Substitutions in a minibinder against a Verrucomicrobiota alpha/beta hydrolase

The target was an alpha/beta hydrolase from Verrucomicrobiota, possibly a single domain of the protein.

Target sequence: MKALIFLPGATDEFYFFKRARADLAEGRLTLMDAVSALTNQTLIRVTFRPPLLLLHTDEDPIDPLFQIEDAATAQKLRQRPFMEHGSFNDRDWDFIVPLLDHQLKSRCVPKRYSPESWHFYRHSLAIWNLSGWEALEAVSLAGKTTFTVQKNRIVFKGDTRTRARPKVQ

Starting binder sequence: SSSNVDWREFGEDYIEYHGPDEVAEMFLGTPERAEQLLGLPDELIDAIIDAVRNKADPEYREEYLENYRLIREQ

This is the structural model for those sequences.
Amino acid sequence: MKALIFLPGATDEFYFFKRARADLAEGRLTLMDAVSALTNQTLIRVTFRPPLLLLHTDEDPIDPLFQIEDAATAQKLRQRPFMEHGSFNDRDWDFIVPLLDHQLKSRCVPKRYSPESWHFYRHSLAIWNLSGWEALEAVSLAGKTTFTVQKNRIVFKGDTRTRARPKVQ
Amino acid sequence: SSSNVDWREFGEDYIEYHGPDEVAEMFLGTPERAEQLLGLPDELIDAIIDAVRNKADPEYREEYLENYRLIREQ
């Protein structure tokens, strides 16, 4: 595991999950004990998509979606370190995009302002030695975006999988 | 560096990206925003505060720094 990512955005669902409570047994707990308490007592789901551990809902896309228009840039991102250690809570695109630009040495183009845009979705993650590529996967999932890799440039667009929600009770 | 974030350098890039007045408002516009600043690495905080002191609009600069001082003293 190289990162823990909370995928719910800044919606009513996000606030609901921020208020979610689970009872944990006293004493030393394994990761699986904590995961079981969360998934049994709340609507939070946990998926290990190596190297990422994803906290999400049933409605969140958990597989990154991307296009590679420049293979050389993609290869550089797969080899480039992004960050050894980091912890971010409730950070929006105003923080995340400049951080990506700085660390990836590639221009990151955020998605346009919309209800699904950067200040609407929040990024909460803990990082232990991510590559540039792994960081793109993590950020795109948390931001409800897809990305396209161009020559020294990364373009984020809204992920249409999050717009096609079924009606719920 | 190959494996670490240079938080001071990032802070300088971040301020150039948004401008010093927008950064000041985002992090120091209210005491609540100043609380969120304290969750960042020290070198990044230092870069932001230096930019507010040296580059932010003089009309609002003192209010921004007062919000920071109030949170530091809690």

All structures and changes in binding described here came from computation, not measurement.

1. The first variant carried E9→N, in the binder's first helix. It was predicted to bind worse than its parent, the best design so far, which here was the starting sequence. E9 had rested against the target's H102. Asparagine is shorter and uncharged, so it may have been a poorer partner for the histidine, but the variant could not be placed on the target reliably enough to tell.

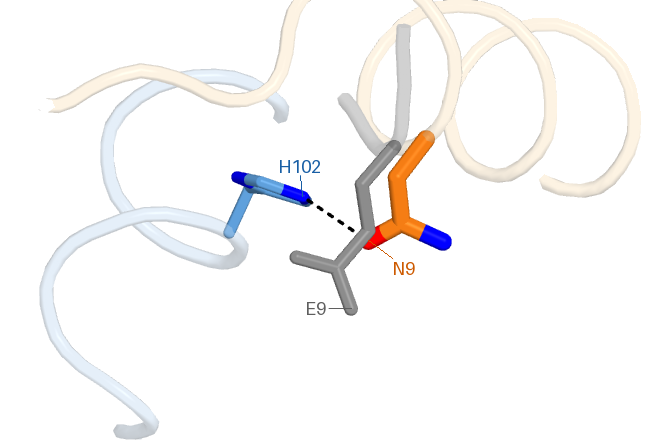
E9→N beside target H102, with the old side chain in gray, the new one in orange and target residues in blue, as in all the close-ups. Only one of the repeated predictions is pictured each time, with dashes for its possible hydrogen bonds; only those that persist from model to model count as bonds in the text.

2. With E9→R at the same position, predicted affinity also decreased. Arginine has ample reach but reverses the charge, and the binding geometry was again uncertain. Taken with the asparagine, this suggested that the target's H102 favored an acidic neighbor. E9 stayed.

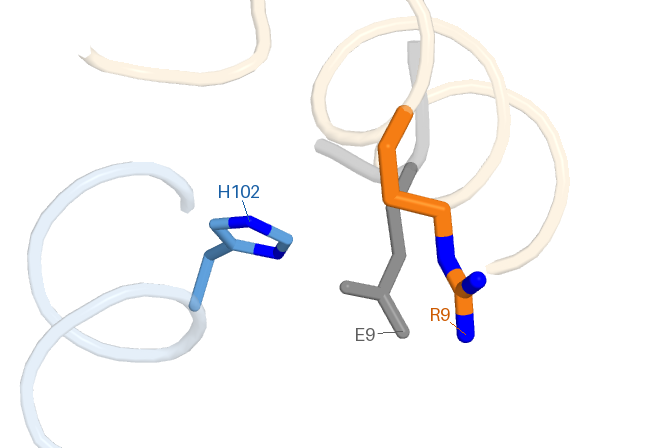
E9→R and the target's H102.

3. W7→I and Y14→N were made together in the first helix, and the pair scored below the parent. W7 had lain against the target's M83, F88 and L99, and Y14 against F95 and P98. Replacing both rings with smaller side chains probably removed useful nonpolar surface. No dependable complex emerged, and neither substitution could be blamed individually.

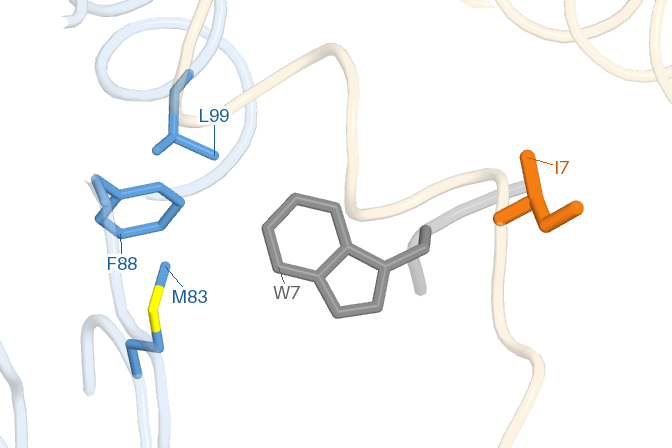
W7→I, overlaid on the parent's pose, with target M83, F88 and L99.

4. The next variant combined S3→D, in the N-terminal loop, with D13→Y, in the first helix. The modelled interaction got stronger. D13 had hydrogen-bonded to the target's H102, whereas the tyrosine lay across P98, D101 and H102 and hydrogen-bonded to D101. Position 3 only grazed the target with either residue. Elsewhere, binder E9 gained a hydrogen bond to H102, and binder Q36 gained one to R91. The tyrosine looked the likelier cause, although this variant did not isolate it. Both substitutions were carried forward.

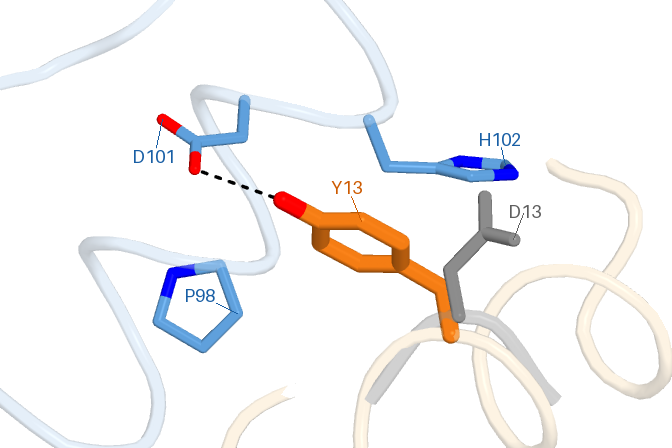
D13→Y with target P98, D101 and H102.

5. Two loop substitutions, N4→T and L40→G, gave a variant predicted to bind far worse. In the parent, N4 touched the target's M83 and hydrogen-bonded to the backbone of E84, while L40 sat against F95. Glycine would leave that phenylalanine less covered and could loosen the loop. With both positions changed and no trustworthy placement, that explanation remained a guess.

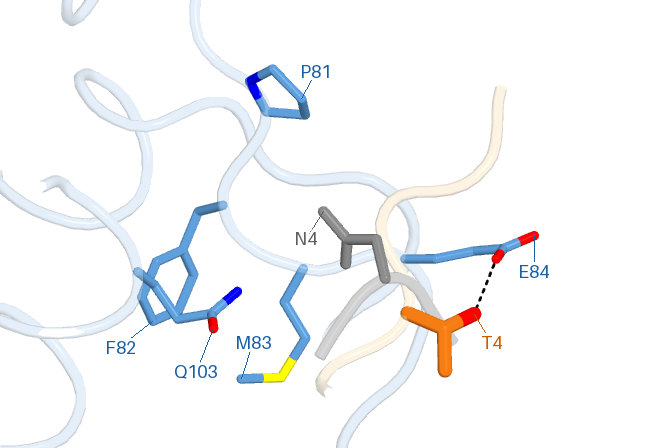
N4→T near target P81, F82, M83, E84 and Q103.

6. Y17→R, farther along the first helix, lowered predicted affinity sharply. The tyrosine had leaned on the target's P98. Aromatic rings stack well on proline, and a flexible, charged arginine was probably a poor replacement, though where this variant would sit was unclear.

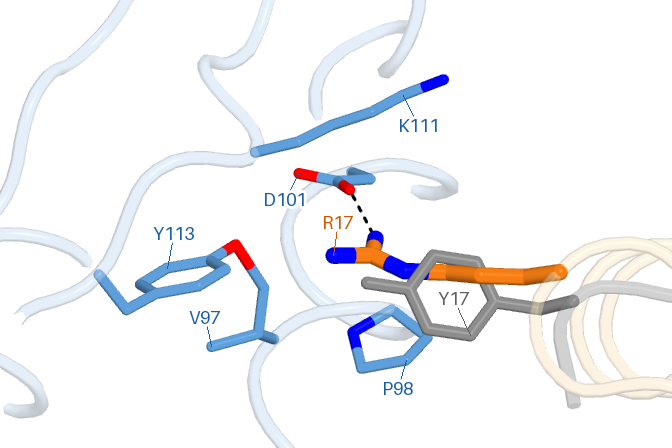
Y17→R among target V97, P98, D101, K111 and Y113.

7. When E9→M was paired with Y14→R, the variant scored far below the parent. Methionine could not reproduce E9's hydrogen bond to the target's H102, and arginine would bring a charge to the nonpolar spot that Y14 had filled beside F95 and P98. Either could have hurt, and the modelled complex was too uncertain to separate them.

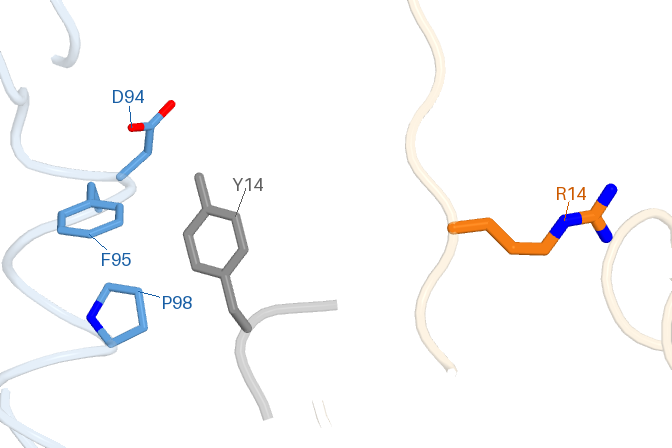
Y14→R, superimposed on the parent's pose, with target D94, F95 and P98.

8. N4→G, in the N-terminal loop, increased predicted affinity. The asparagine's contacts with the target's M83 and E84 gave way to a hydrogen bond from the glycine's backbone to Q103. Next door, binder D3 now formed a backbone-to-backbone hydrogen bond with E84 and settled against H85. Glycine's flexibility may have let the loop lie better along the target, apparently outweighing the loss of W7's contact with target F88 and of Q36's hydrogen bonds to target R91. This variant became the parent.

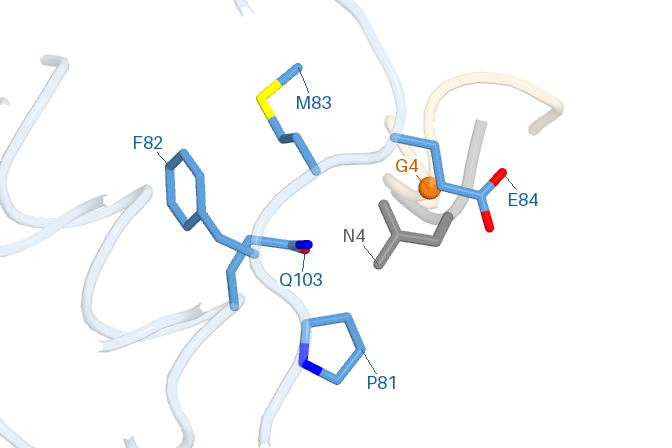
N4→G alongside target P81, F82, M83, E84 and Q103.

9. G4→D came with A56→M, in a later loop, and the modelled interaction got weaker. The aspartate touched the target's M83 and E84 and hydrogen-bonded to the E84 backbone, much as asparagine had, but it also put a negative charge near that glutamate. Binder D3 lost its hold on E84 and H85, while W7 regained F88 and Q36 regained its backbone bond to R91. Position 56 made no lasting target contact with either residue, so the aspartate was the more plausible cause, though it was not tested alone.

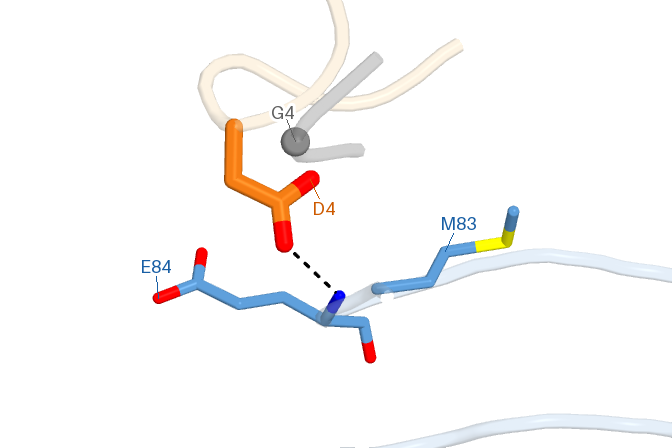
G4→D next to target M83 and E84.

10. The Y13→E variant was predicted to bind much worse. Of the tyrosine's partners on the target, glutamate kept only H102, giving up P98 and the hydrogen bond to D101. Binder E9 also lost its hydrogen bond to H102. An acid probably suited this site poorly because it offered no broad ring face and, unlike a hydroxyl, could not donate a hydrogen bond to D101.

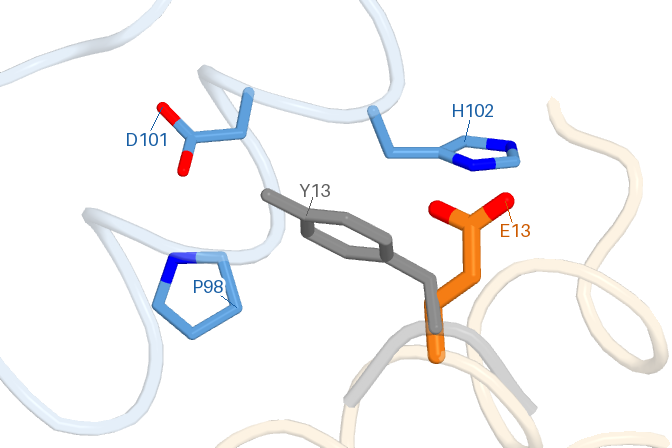
Y13→E with target P98, D101 and H102.

11. Y14→M, this time the only change, scored above the parent. Tyrosine had touched both F95 and P98 on the target, and methionine kept just F95. However, F27 in the binder's second helix now also reached F95, and W7 recovered its contact with F88. A slimmer, flexible, nonpolar side chain may have let the surrounding residues fit more closely. M14 was carried forward.

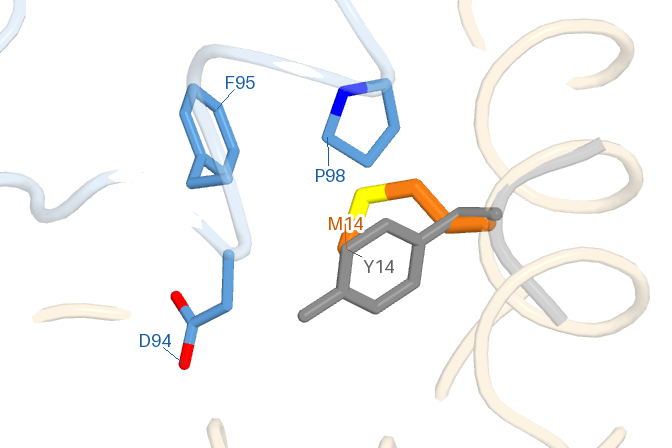
Y14→M beside target D94, F95 and P98.

12. After the loop substitution L40→N, predicted affinity fell steeply. Leucine had nestled against the target's R91 and F95. Asparagine is similar in size but polar, so the result pointed to a need for hydrophobic surface here, even though no reliable bound structure was obtained. It also fitted the earlier result with L40→G.

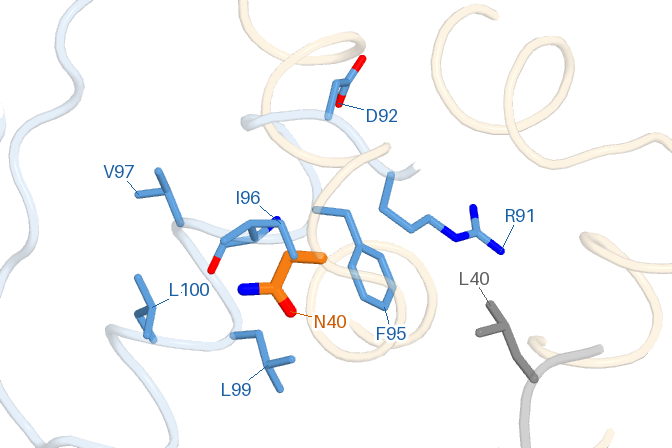
L40→N, laid onto the parent's pose, with target R91, D92, F95, I96 and L99 among the residues drawn.

13. D3→S restored the starting residue, and the modelled interaction was essentially unchanged. Serine kept both the backbone hydrogen bond with the target's E84 and the contact with H85, as might be expected where the main chain does much of the work. This also supported D13→Y as the main source of the gain in variant 4. The parent kept D3.

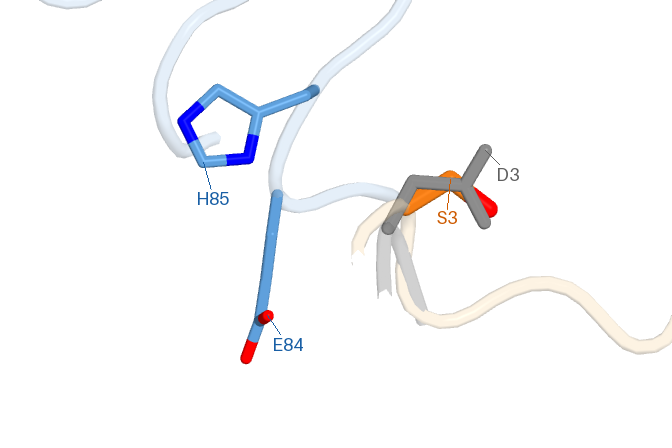
D3→S by target E84 and H85.

14. With W7→L, the design was predicted to bind far worse. Tryptophan had spanned the target's M83, F88 and L99, and the leucine variant found no convincing position on the target. Leucine is hydrophobic too, so the size and flat shape of the indole ring probably mattered. The isoleucine in variant 3 was consistent with that reading.

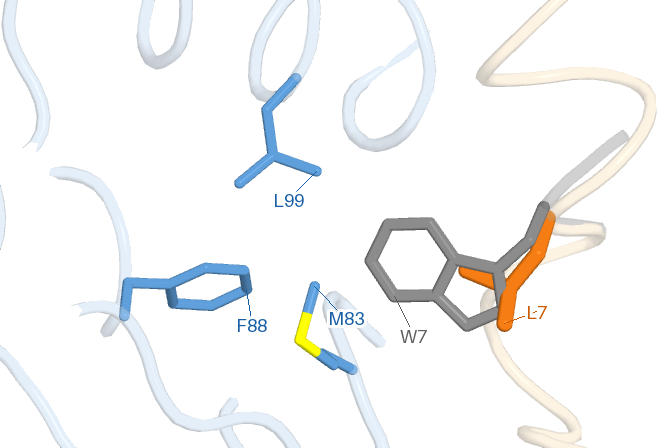
W7→L with target M83, F88 and L99.

15. F10→S and F27→E, in the first and second helices, together weakened the modelled interaction greatly. F10 had been central, touching the target's F95, P98, L99 and H102, while F27 helped cover F95. Serine would leave a gap, and glutamate would put a charge against an aromatic ring. Their separate effects were unknown, as was the variant's binding geometry.

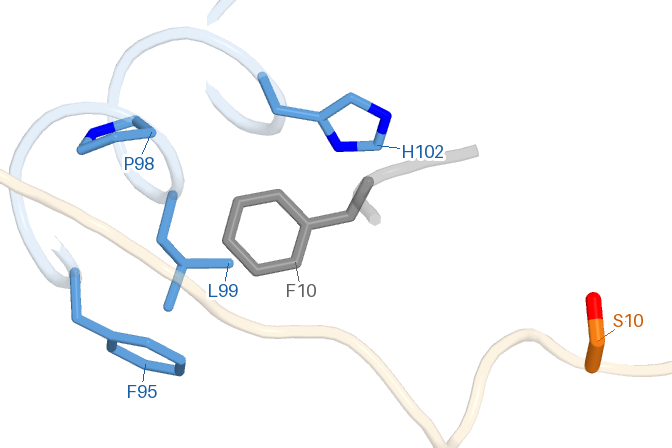
F10→S, overlaid on the parent's pose, with target F95, P98, L99 and H102.

16. The S2→H variant, altered near the N-terminus, scored about level with the parent. Both serine and histidine only brushed the target's E84 and H85, so the larger side chain seemed to have little to gain or disturb. S2 was retained.

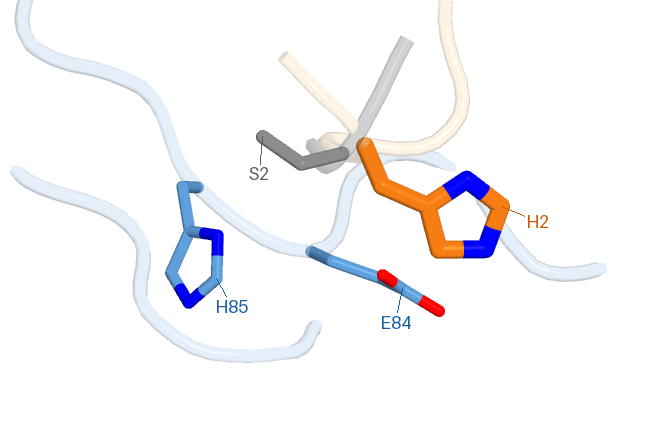
S2→H near target E84 and H85.

17. Y17→R was tried again, now on the parent containing G4 and M14, and predicted affinity dropped by a large margin. This time the contacts could be read. Arginine still touched the target's P98, formed a salt bridge with D101 and hydrogen-bonded to the backbone of C108, and binder H18 gained a contact with P98. But the arginine also came close to the target's positively charged R107. That repulsion, the loss of the aromatic ring, or both may have outweighed the new polar bonds.

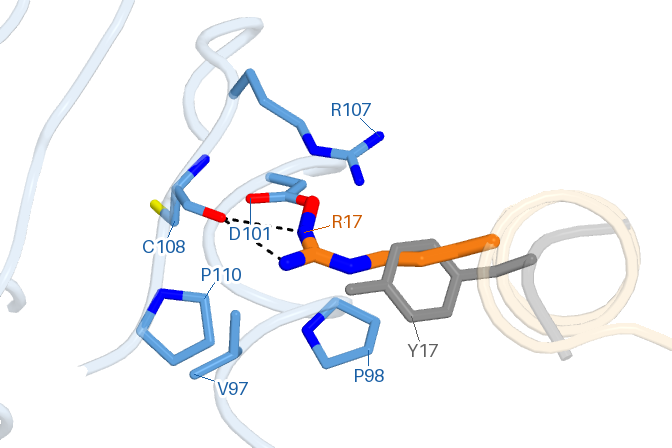
Y17→R among target V97, P98, D101, R107, C108 and P110.

18. Y13→M scored well below the parent, a large loss. Methionine reached the same target residues as tyrosine, P98, D101 and H102, but could not form the hydrogen bond to D101. Together with the glutamate result, this suggested that filling the space was not enough, and that the hydroxyl, the rigid ring or both were important.

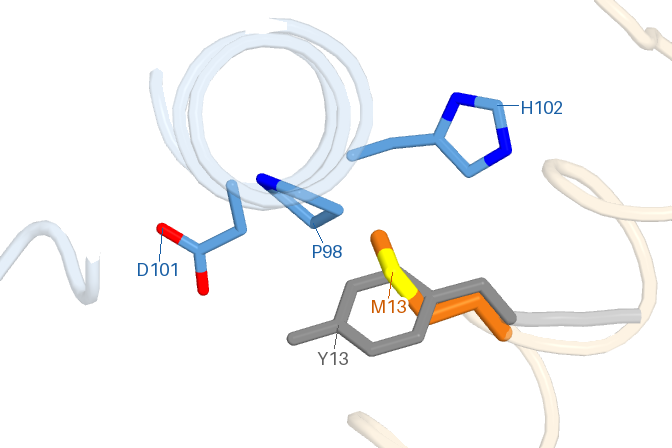
Y13→M with target P98, D101 and H102.

The best design overall was variant 11, which carried S3→D, N4→G, D13→Y and Y14→M. It was predicted to bind far better than the starting design, with a confidently modelled interface.

Final binder sequence: SSDGVDWREFGEYMIEYHGPDEVAEMFLGTPERAEQLLGLPDELIDAIIDAVRNKADPEYREEYLENYRLIREQ

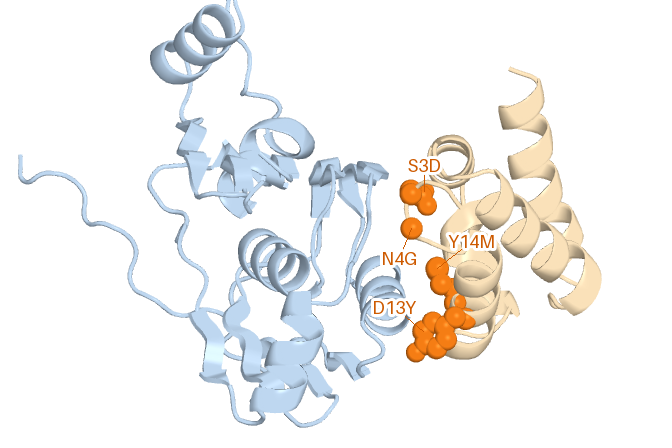
The whole final complex, with the target in pale blue, the binder in pale orange and the side chains that differ from the start as orange spheres.

For this target, the predictions favored a mainly nonpolar binder face laid against the helical stretch from D94 to Q103 and the neighboring M83 and F88. Binder position 7 favored a large aromatic, tryptophan, over M83, F88 and L99. The target's F95 was best surrounded by hydrophobic side chains: methionine at 14, leucine at 40, and phenylalanines at 10 and 27, though those two were only changed together. Tyrosine was preferred at 17, against P98, and at 13, where it also hydrogen-bonded to D101. Glutamate at 9 suited the target's H102.

In the N-terminal loop, the predictions favored glycine at 4, with backbone hydrogen bonds from the loop to the target's E84 and Q103, while positions 2 and 3 tolerated the alternatives tried. They argued against shrinking W7, putting polar or charged residues around F95, replacing either tyrosine with the non-aromatic residues tested, and probably against placing like charges beside the target's E84 or R107, even where a new hydrogen bond or salt bridge came with them.